Client: A proline lies among arginines and a lysine at this site on immunity protein 61 of a polymorphic toxin system, from Microbacteriaceae.

The target sequence is: MTHADRDDATIALLVESAEAAGLKRRERPDALLVLRDPEMTYTLSERDGLFIVQSSDRGTAPWLAMASEQLEVAAAGLLLLIAVPLRQQLGLPHLEAPRELADGVTLVPDVDGLRLSWSEAGQQRSAWFPDSHAGRRSAVEFSHAAGHPPEMVAVSVRDPRGAPLFAR

My starting 75-residue minibinder is: MPKWIKWFLELIKNPEEMDDIQDLIEELEFDMEVLEDYYNEGKLDKIGVTKEQYEEIKREVEKVLKEYKEKLRRQ

Predicted complex (target, then binder):
Amino acid sequence: MTHADRDDATIALLVESAEAAGLKRRERPDALLVLRDPEMTYTLSERDGLFIVQSSDRGTAPWLAMASEQLEVAAAGLLLLIAVPLRQQLGLPHLEAPRELADGVTLVPDVDGLRLSWSEAGQQRSAWFPDSHAGRRSAVEFSHAAGHPPEMVAVSVRDPRGAPLFAR
Amino acid sequence: MPKWIKWFLELIKNPEEMDDIQDLIEELEFDMEVLEDYYNEGKLDKIGVTKEQYEEIKREVEKVLKEYKEKLRRQ
């Protein structure tokens, strides 16, 4: 599978999951993907070598949800955001937020926010989150998806107990 | 009735409160598209909207859209 084929598969996974969540895709020139319902907008964009995930409530300025140098990492982050409306559509309870970082990750302040880091197949990978209480909670949650393909996140958010990644 | 329906109704009644005419048009069209999907799928009851309410909302949105698309064209 080529790099371009993997990117296409990742975008398709996001679109399929968004549609199941009752979100509609919109076009914007500076974004790879814009997903919205009447209350929220989620945006995936690419800028300066980063894939950037943003959220906004209706009528408000967007805020950074997370960023990463890998599309698959940003996609996993976006899947966790849309998991809320997805689980509502499926009639599933909210996933219980993990209270602790997953094993094998580090989370430290950075000039750009909170940097979550882990090793994947001998390569260091990172994701950045806002330096805030909400950003820290998001980083803790995402740490359990770090090192796993976004398809595993998609399976987990559809599972009633969050298995395999979020179940205990 | 979902919170977004209440926001939609307020926007229909007070369209001048949104500063950008293009943004107003896009928001009204999006909300109407979502509402129309509920109607076409027979799911209006899931959001607490009667068929009569749907038809009134549709008429009001069309009126506001016509007015504001004309204003946009004159700019």

How do they meet?

Consultant: Every structure and outcome here is computed, not measured in an assay. That proline is target P38, in a loop. The binder's second helix lies against it and target K24, R26, R36, D37 and R58, while the first helix contributes W4 and W7.

Client: Can V34F, on the binder's second helix, be regarded as beneficial?

Consultant: No, it is predicted to be detrimental. Valine rests against target K24 and P38. Phenylalanine keeps both and reaches target D37, but may be too bulky here.

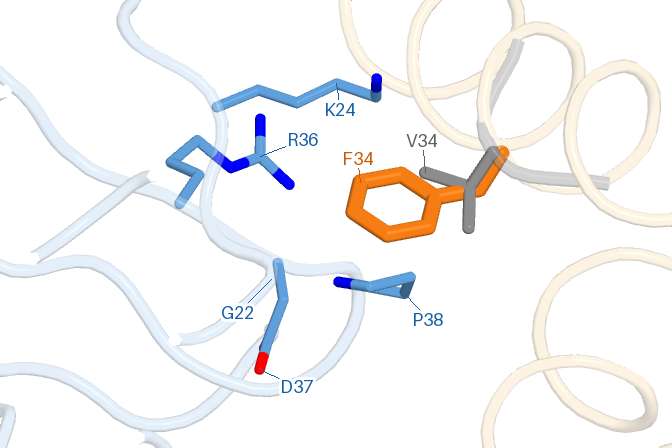
V34F beside target K24, D37 and P38, with the old side chain gray, the new one orange and target residues blue. The close-ups each come from a single predicted structure, whose polar contacts are dashed; only those that persist from model to model count as bonds in the text.

Client: Is F30I worth synthesizing for tighter binding?

Consultant: Likely yes: predicted binding is far better, and this becomes the incumbent. On the second helix, isoleucine touches target K24, R26, R36, D37 and P38, just as phenylalanine does. Binder E26 gains salt bridges to target R28 and R36, although binder E33 loses its bridge to target K24. The smaller side chain may let the helix settle more favorably.

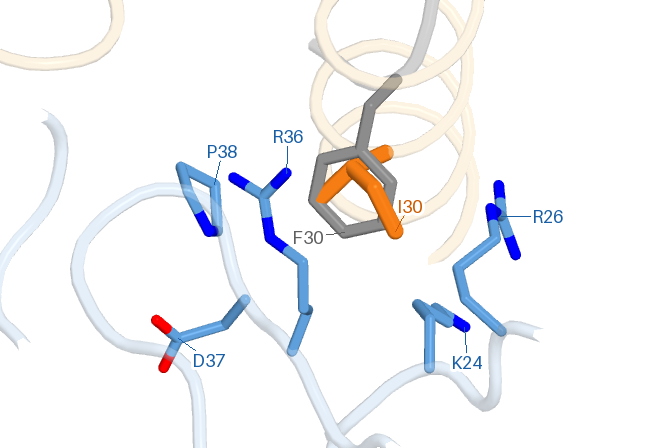
F30I among target K24, R26, R36, D37 and P38.

Client: Would I30D outcompete the incumbent?

Consultant: No, it is expected to lose heavily. No reliable bound arrangement emerges. Despite the positive charges nearby, the patch under isoleucine probably needs a nonpolar partner.

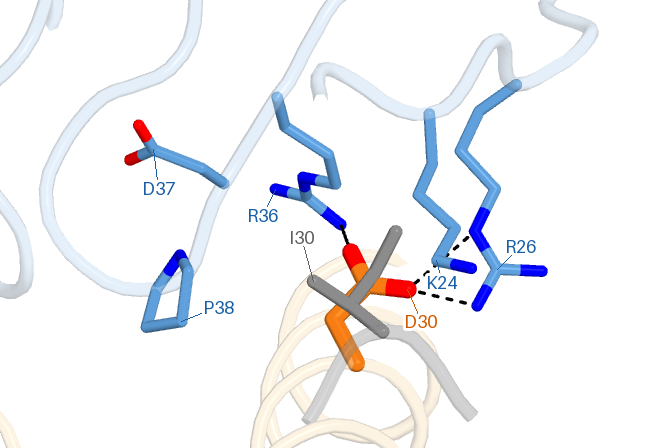
I30D with target K24, R26, R36, D37 and P38.

Client: What consequence does E26D have?

Consultant: Modelled binding becomes much weaker. The bridges to target R28 and R36 give way to a glancing contact with R36, and binder E33 leaves target K24. Aspartate keeps the charge but apparently lacks the reach.

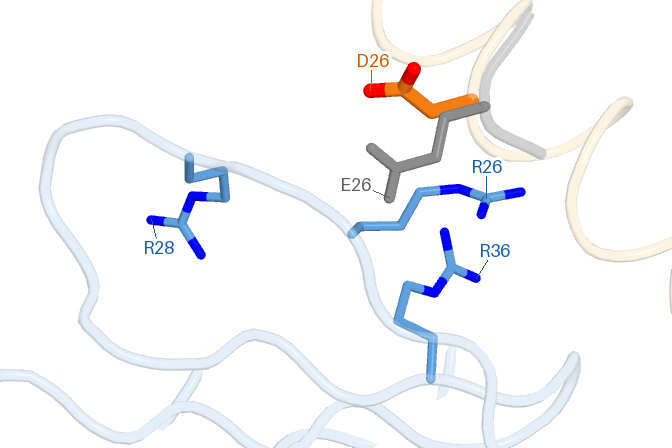
E26D near target R26, R28 and R36.

Client: Does V34W benefit engagement?

Consultant: No, it is predicted to be strongly detrimental. Tryptophan adds target R36 and D37 to valine's contacts, but binder W4 loses target E39, binder I30 loses target D37, and binder E26 loses its bridge to target R36. The large ring may displace its neighbors.

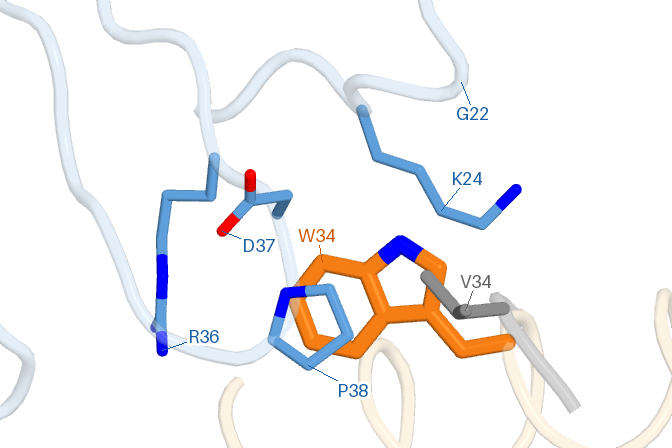
V34W beside target K24, R36, D37 and P38.

Client: Is the binder's D37Q variant worth making?

Consultant: No, its expected binding is far worse. This second-helix salt bridge to target K24 becomes a hydrogen bond, and binder V34 loses that lysine too. A neutral amide seems a poor substitute for the charge.

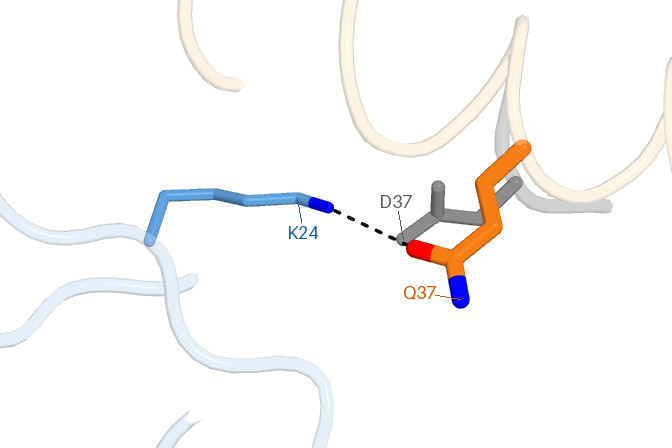
Binder D37Q facing target K24.

Client: Would L11K beat the incumbent?

Consultant: Plausibly not; the predictions are evenly matched. Leucine, on the first helix, only grazes target R58. Lysine puts a like charge nearby, and binder E27 loses its bridge to that arginine. These contacts do not explain the lack of a penalty. Leucine stays.

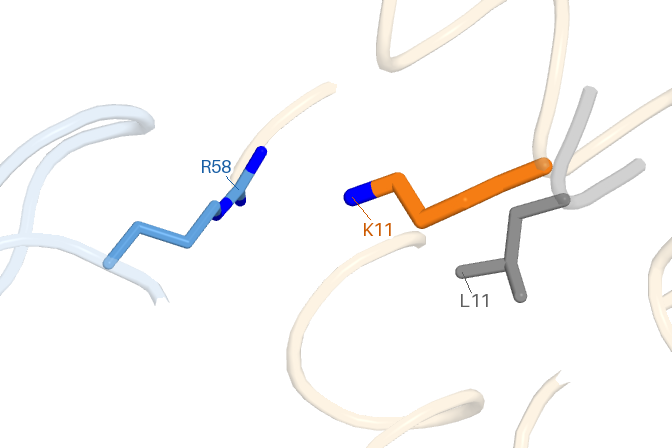
L11K near target R58.

Client: What does E33D do to binding?

Consultant: Computed binding becomes weaker. This second-helix residue still leans on target K24 but loses its salt bridge to target R26, probably because aspartate is shorter.

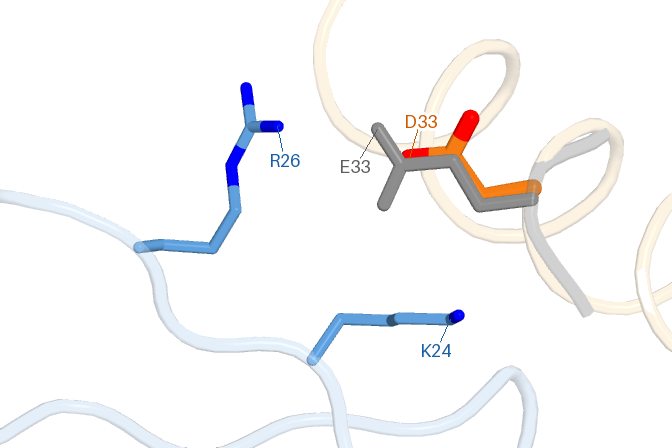
E33D with target K24 and R26.

Client: Can E26A be considered beneficial?

Consultant: No, the predicted harm is large. Alanine cannot bridge to target R28 and R36. Binder I30 also loses target R26 and P38, and binder E33 loses target K24, suggesting that the glutamate helps position the helix.

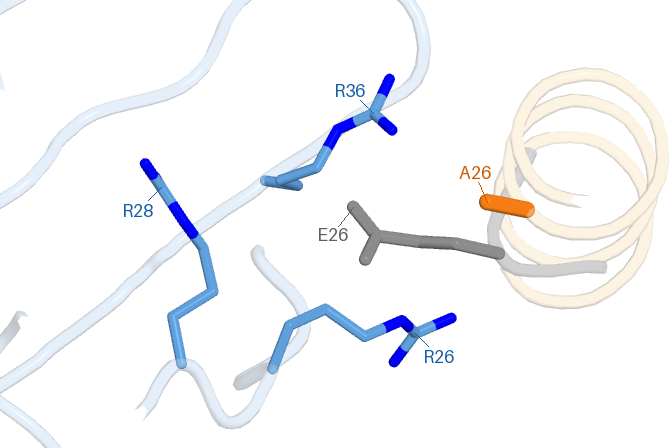
E26A near target R26, R28 and R36.

Client: Does V34T merit synthesis?

Consultant: Probably not; predicted binding is about the same, so valine stays. Threonine keeps target P38, though both it and binder E33 lose touch with target K24. Given the aromatic variants, compact size seems to matter more here than strict hydrophobicity.

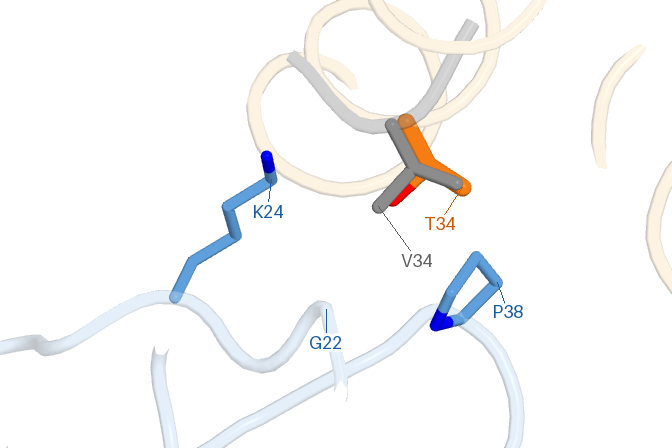
V34T beside target G22, K24 and P38.

Client: Would E27F outcompete the incumbent?

Consultant: No, it is expected to lose by a wide margin. Phenylalanine lies against target R58 but gives up this second-helix position's salt bridges to target R36 and R58. Binder W4 and V34 also lose target E39 and K24, respectively. Packing apparently cannot replace the charge pairing.

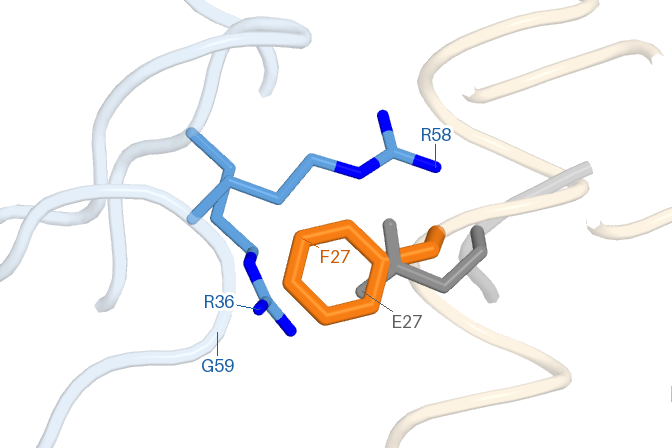
E27F near target R36, R58 and G59.

Client: What follows from E27D?

Consultant: Predicted binding becomes stronger, making F30I+E27D the incumbent. Aspartate keeps the bridges to target R36 and R58 and also nestles against R58, while binder W7 picks up contact with target E39. The shorter acid may suit the spacing here.

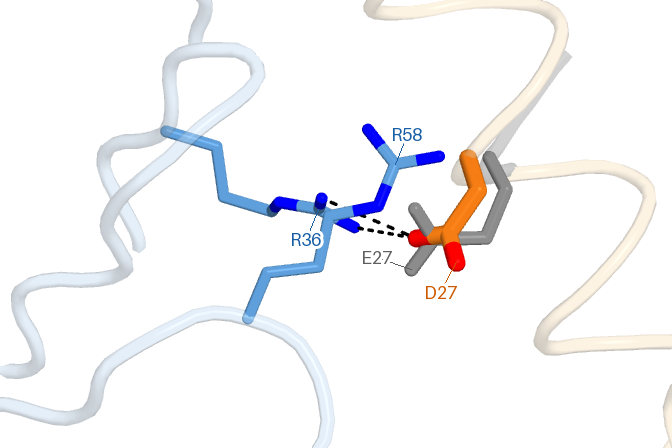
E27D with target R36 and R58.

Client: Is D31L helpful for engagement?

Consultant: No, it is computed to be highly detrimental. Leucine trades a second-helix salt bridge to target R58 for contact with target P38. Binder W4, D27 and I30 lose their packing against target E39, R58 and P38, respectively. The lost charge is a likely cause.

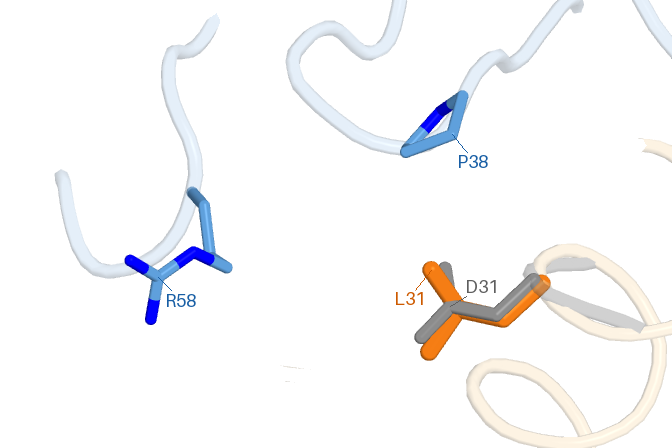
D31L beside target P38 and R58.

Client: Should I synthesize E33R for tighter binding?

Consultant: No, it is predicted to bind far worse, and its placement on the target is uncertain. Glutamate touches target K24 and pairs with target R26, so an arginine would presumably be repelled.

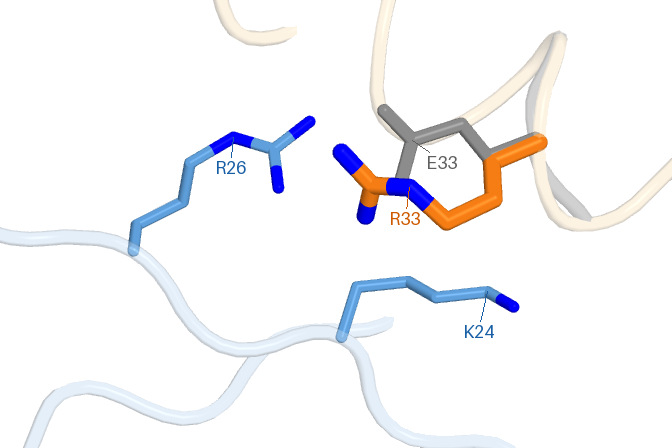
E33R laid onto the earlier design's pose, near target K24 and R26.

Client: Would E29D win against the incumbent?

Consultant: Plausibly not; they are modelled as about equal, and glutamate stays. Either acid merely brushes target R26, suggesting that this second-helix position is peripheral.

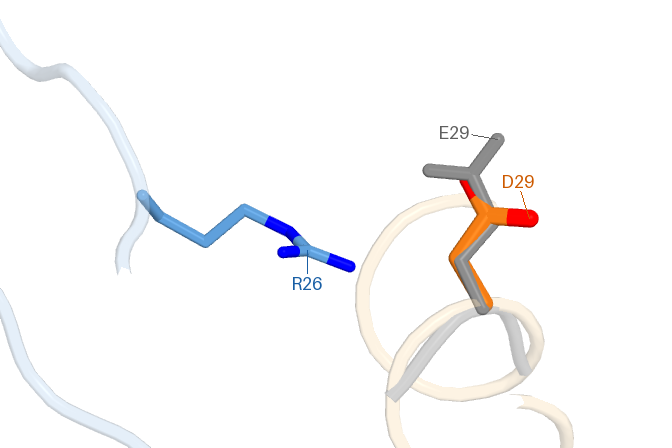
E29D near target R26.

Client: How does I30W affect binding?

Consultant: Expected binding becomes much weaker, with no dependable pose to inspect. Tryptophan is probably too large for isoleucine's seat by target P38, consistent with isoleucine also surpassing phenylalanine.

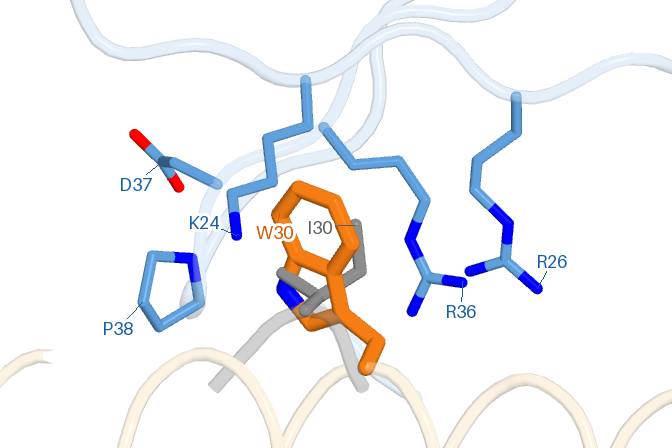
I30W with target K24, R26, R36, D37 and P38.

Client: Can W7Q be regarded as beneficial?

Consultant: No, it is predicted to be inconsequential, so tryptophan stays. It lies against target E39 and R58, whereas glutamine makes no lasting contact, and binder W4 loses target E39 too. These first-helix contacts appear dispensable.

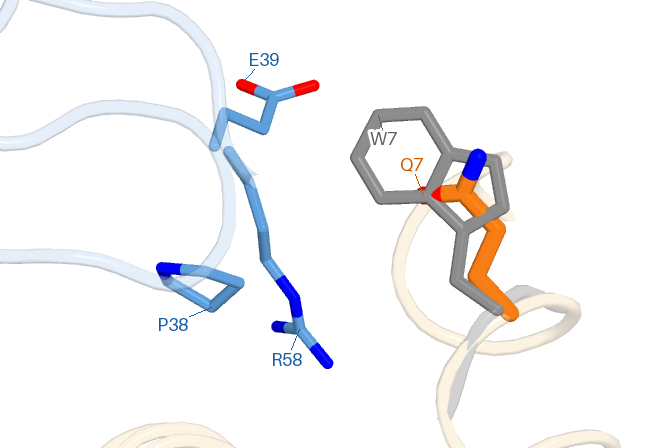
W7Q beside target P38, E39 and R58.

Client: Which design comes out best?

Consultant: F30I+E27D, which is predicted to bind far better than the start and has a confidently modelled interface.

Its sequence is: MPKWIKWFLELIKNPEEMDDIQDLIEDLEIDMEVLEDYYNEGKLDKIGVTKEQYEEIKREVEKVLKEYKEKLRRQ

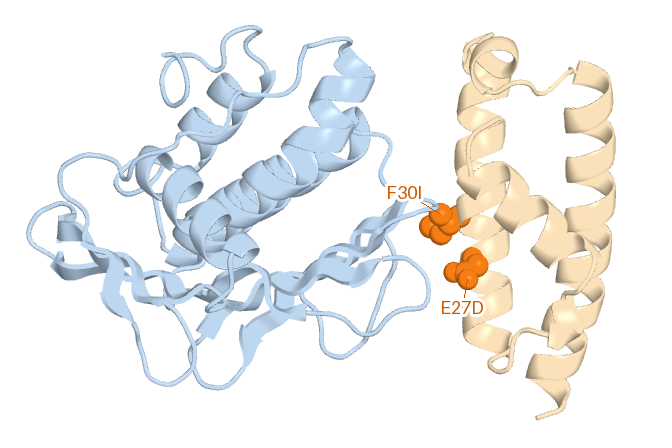
The final complex, with the target pale blue, the binder pale orange and the side chains changed by F30I+E27D as orange spheres.

Client: What does this target want from a binder?

Consultant: The predictions favor a helix with compact side chains against target P38, surrounded by acids that meet the target's positive charges. At the center, binder position 30 does best with isoleucine, and position 34 with valine or the similarly sized threonine.

Each acid's length should suit its position. The predictions favor long glutamates at binder 26, for target R28 and R36, and at binder 33, for target R26. The shorter aspartate does better at binder 27, facing target R36 and R58. Keep binder D31 for target R58 and binder D37 for target K24.

Binder positions 7, 11 and 29 look tolerant, though each judgment rests on a single edit. The predictions argue against aromatic bulk at 30 or 34, aspartate at 30, shorter acids at 26 or 33, and neutralizing or reversing the bridging charges, even when the replacement offers new packing.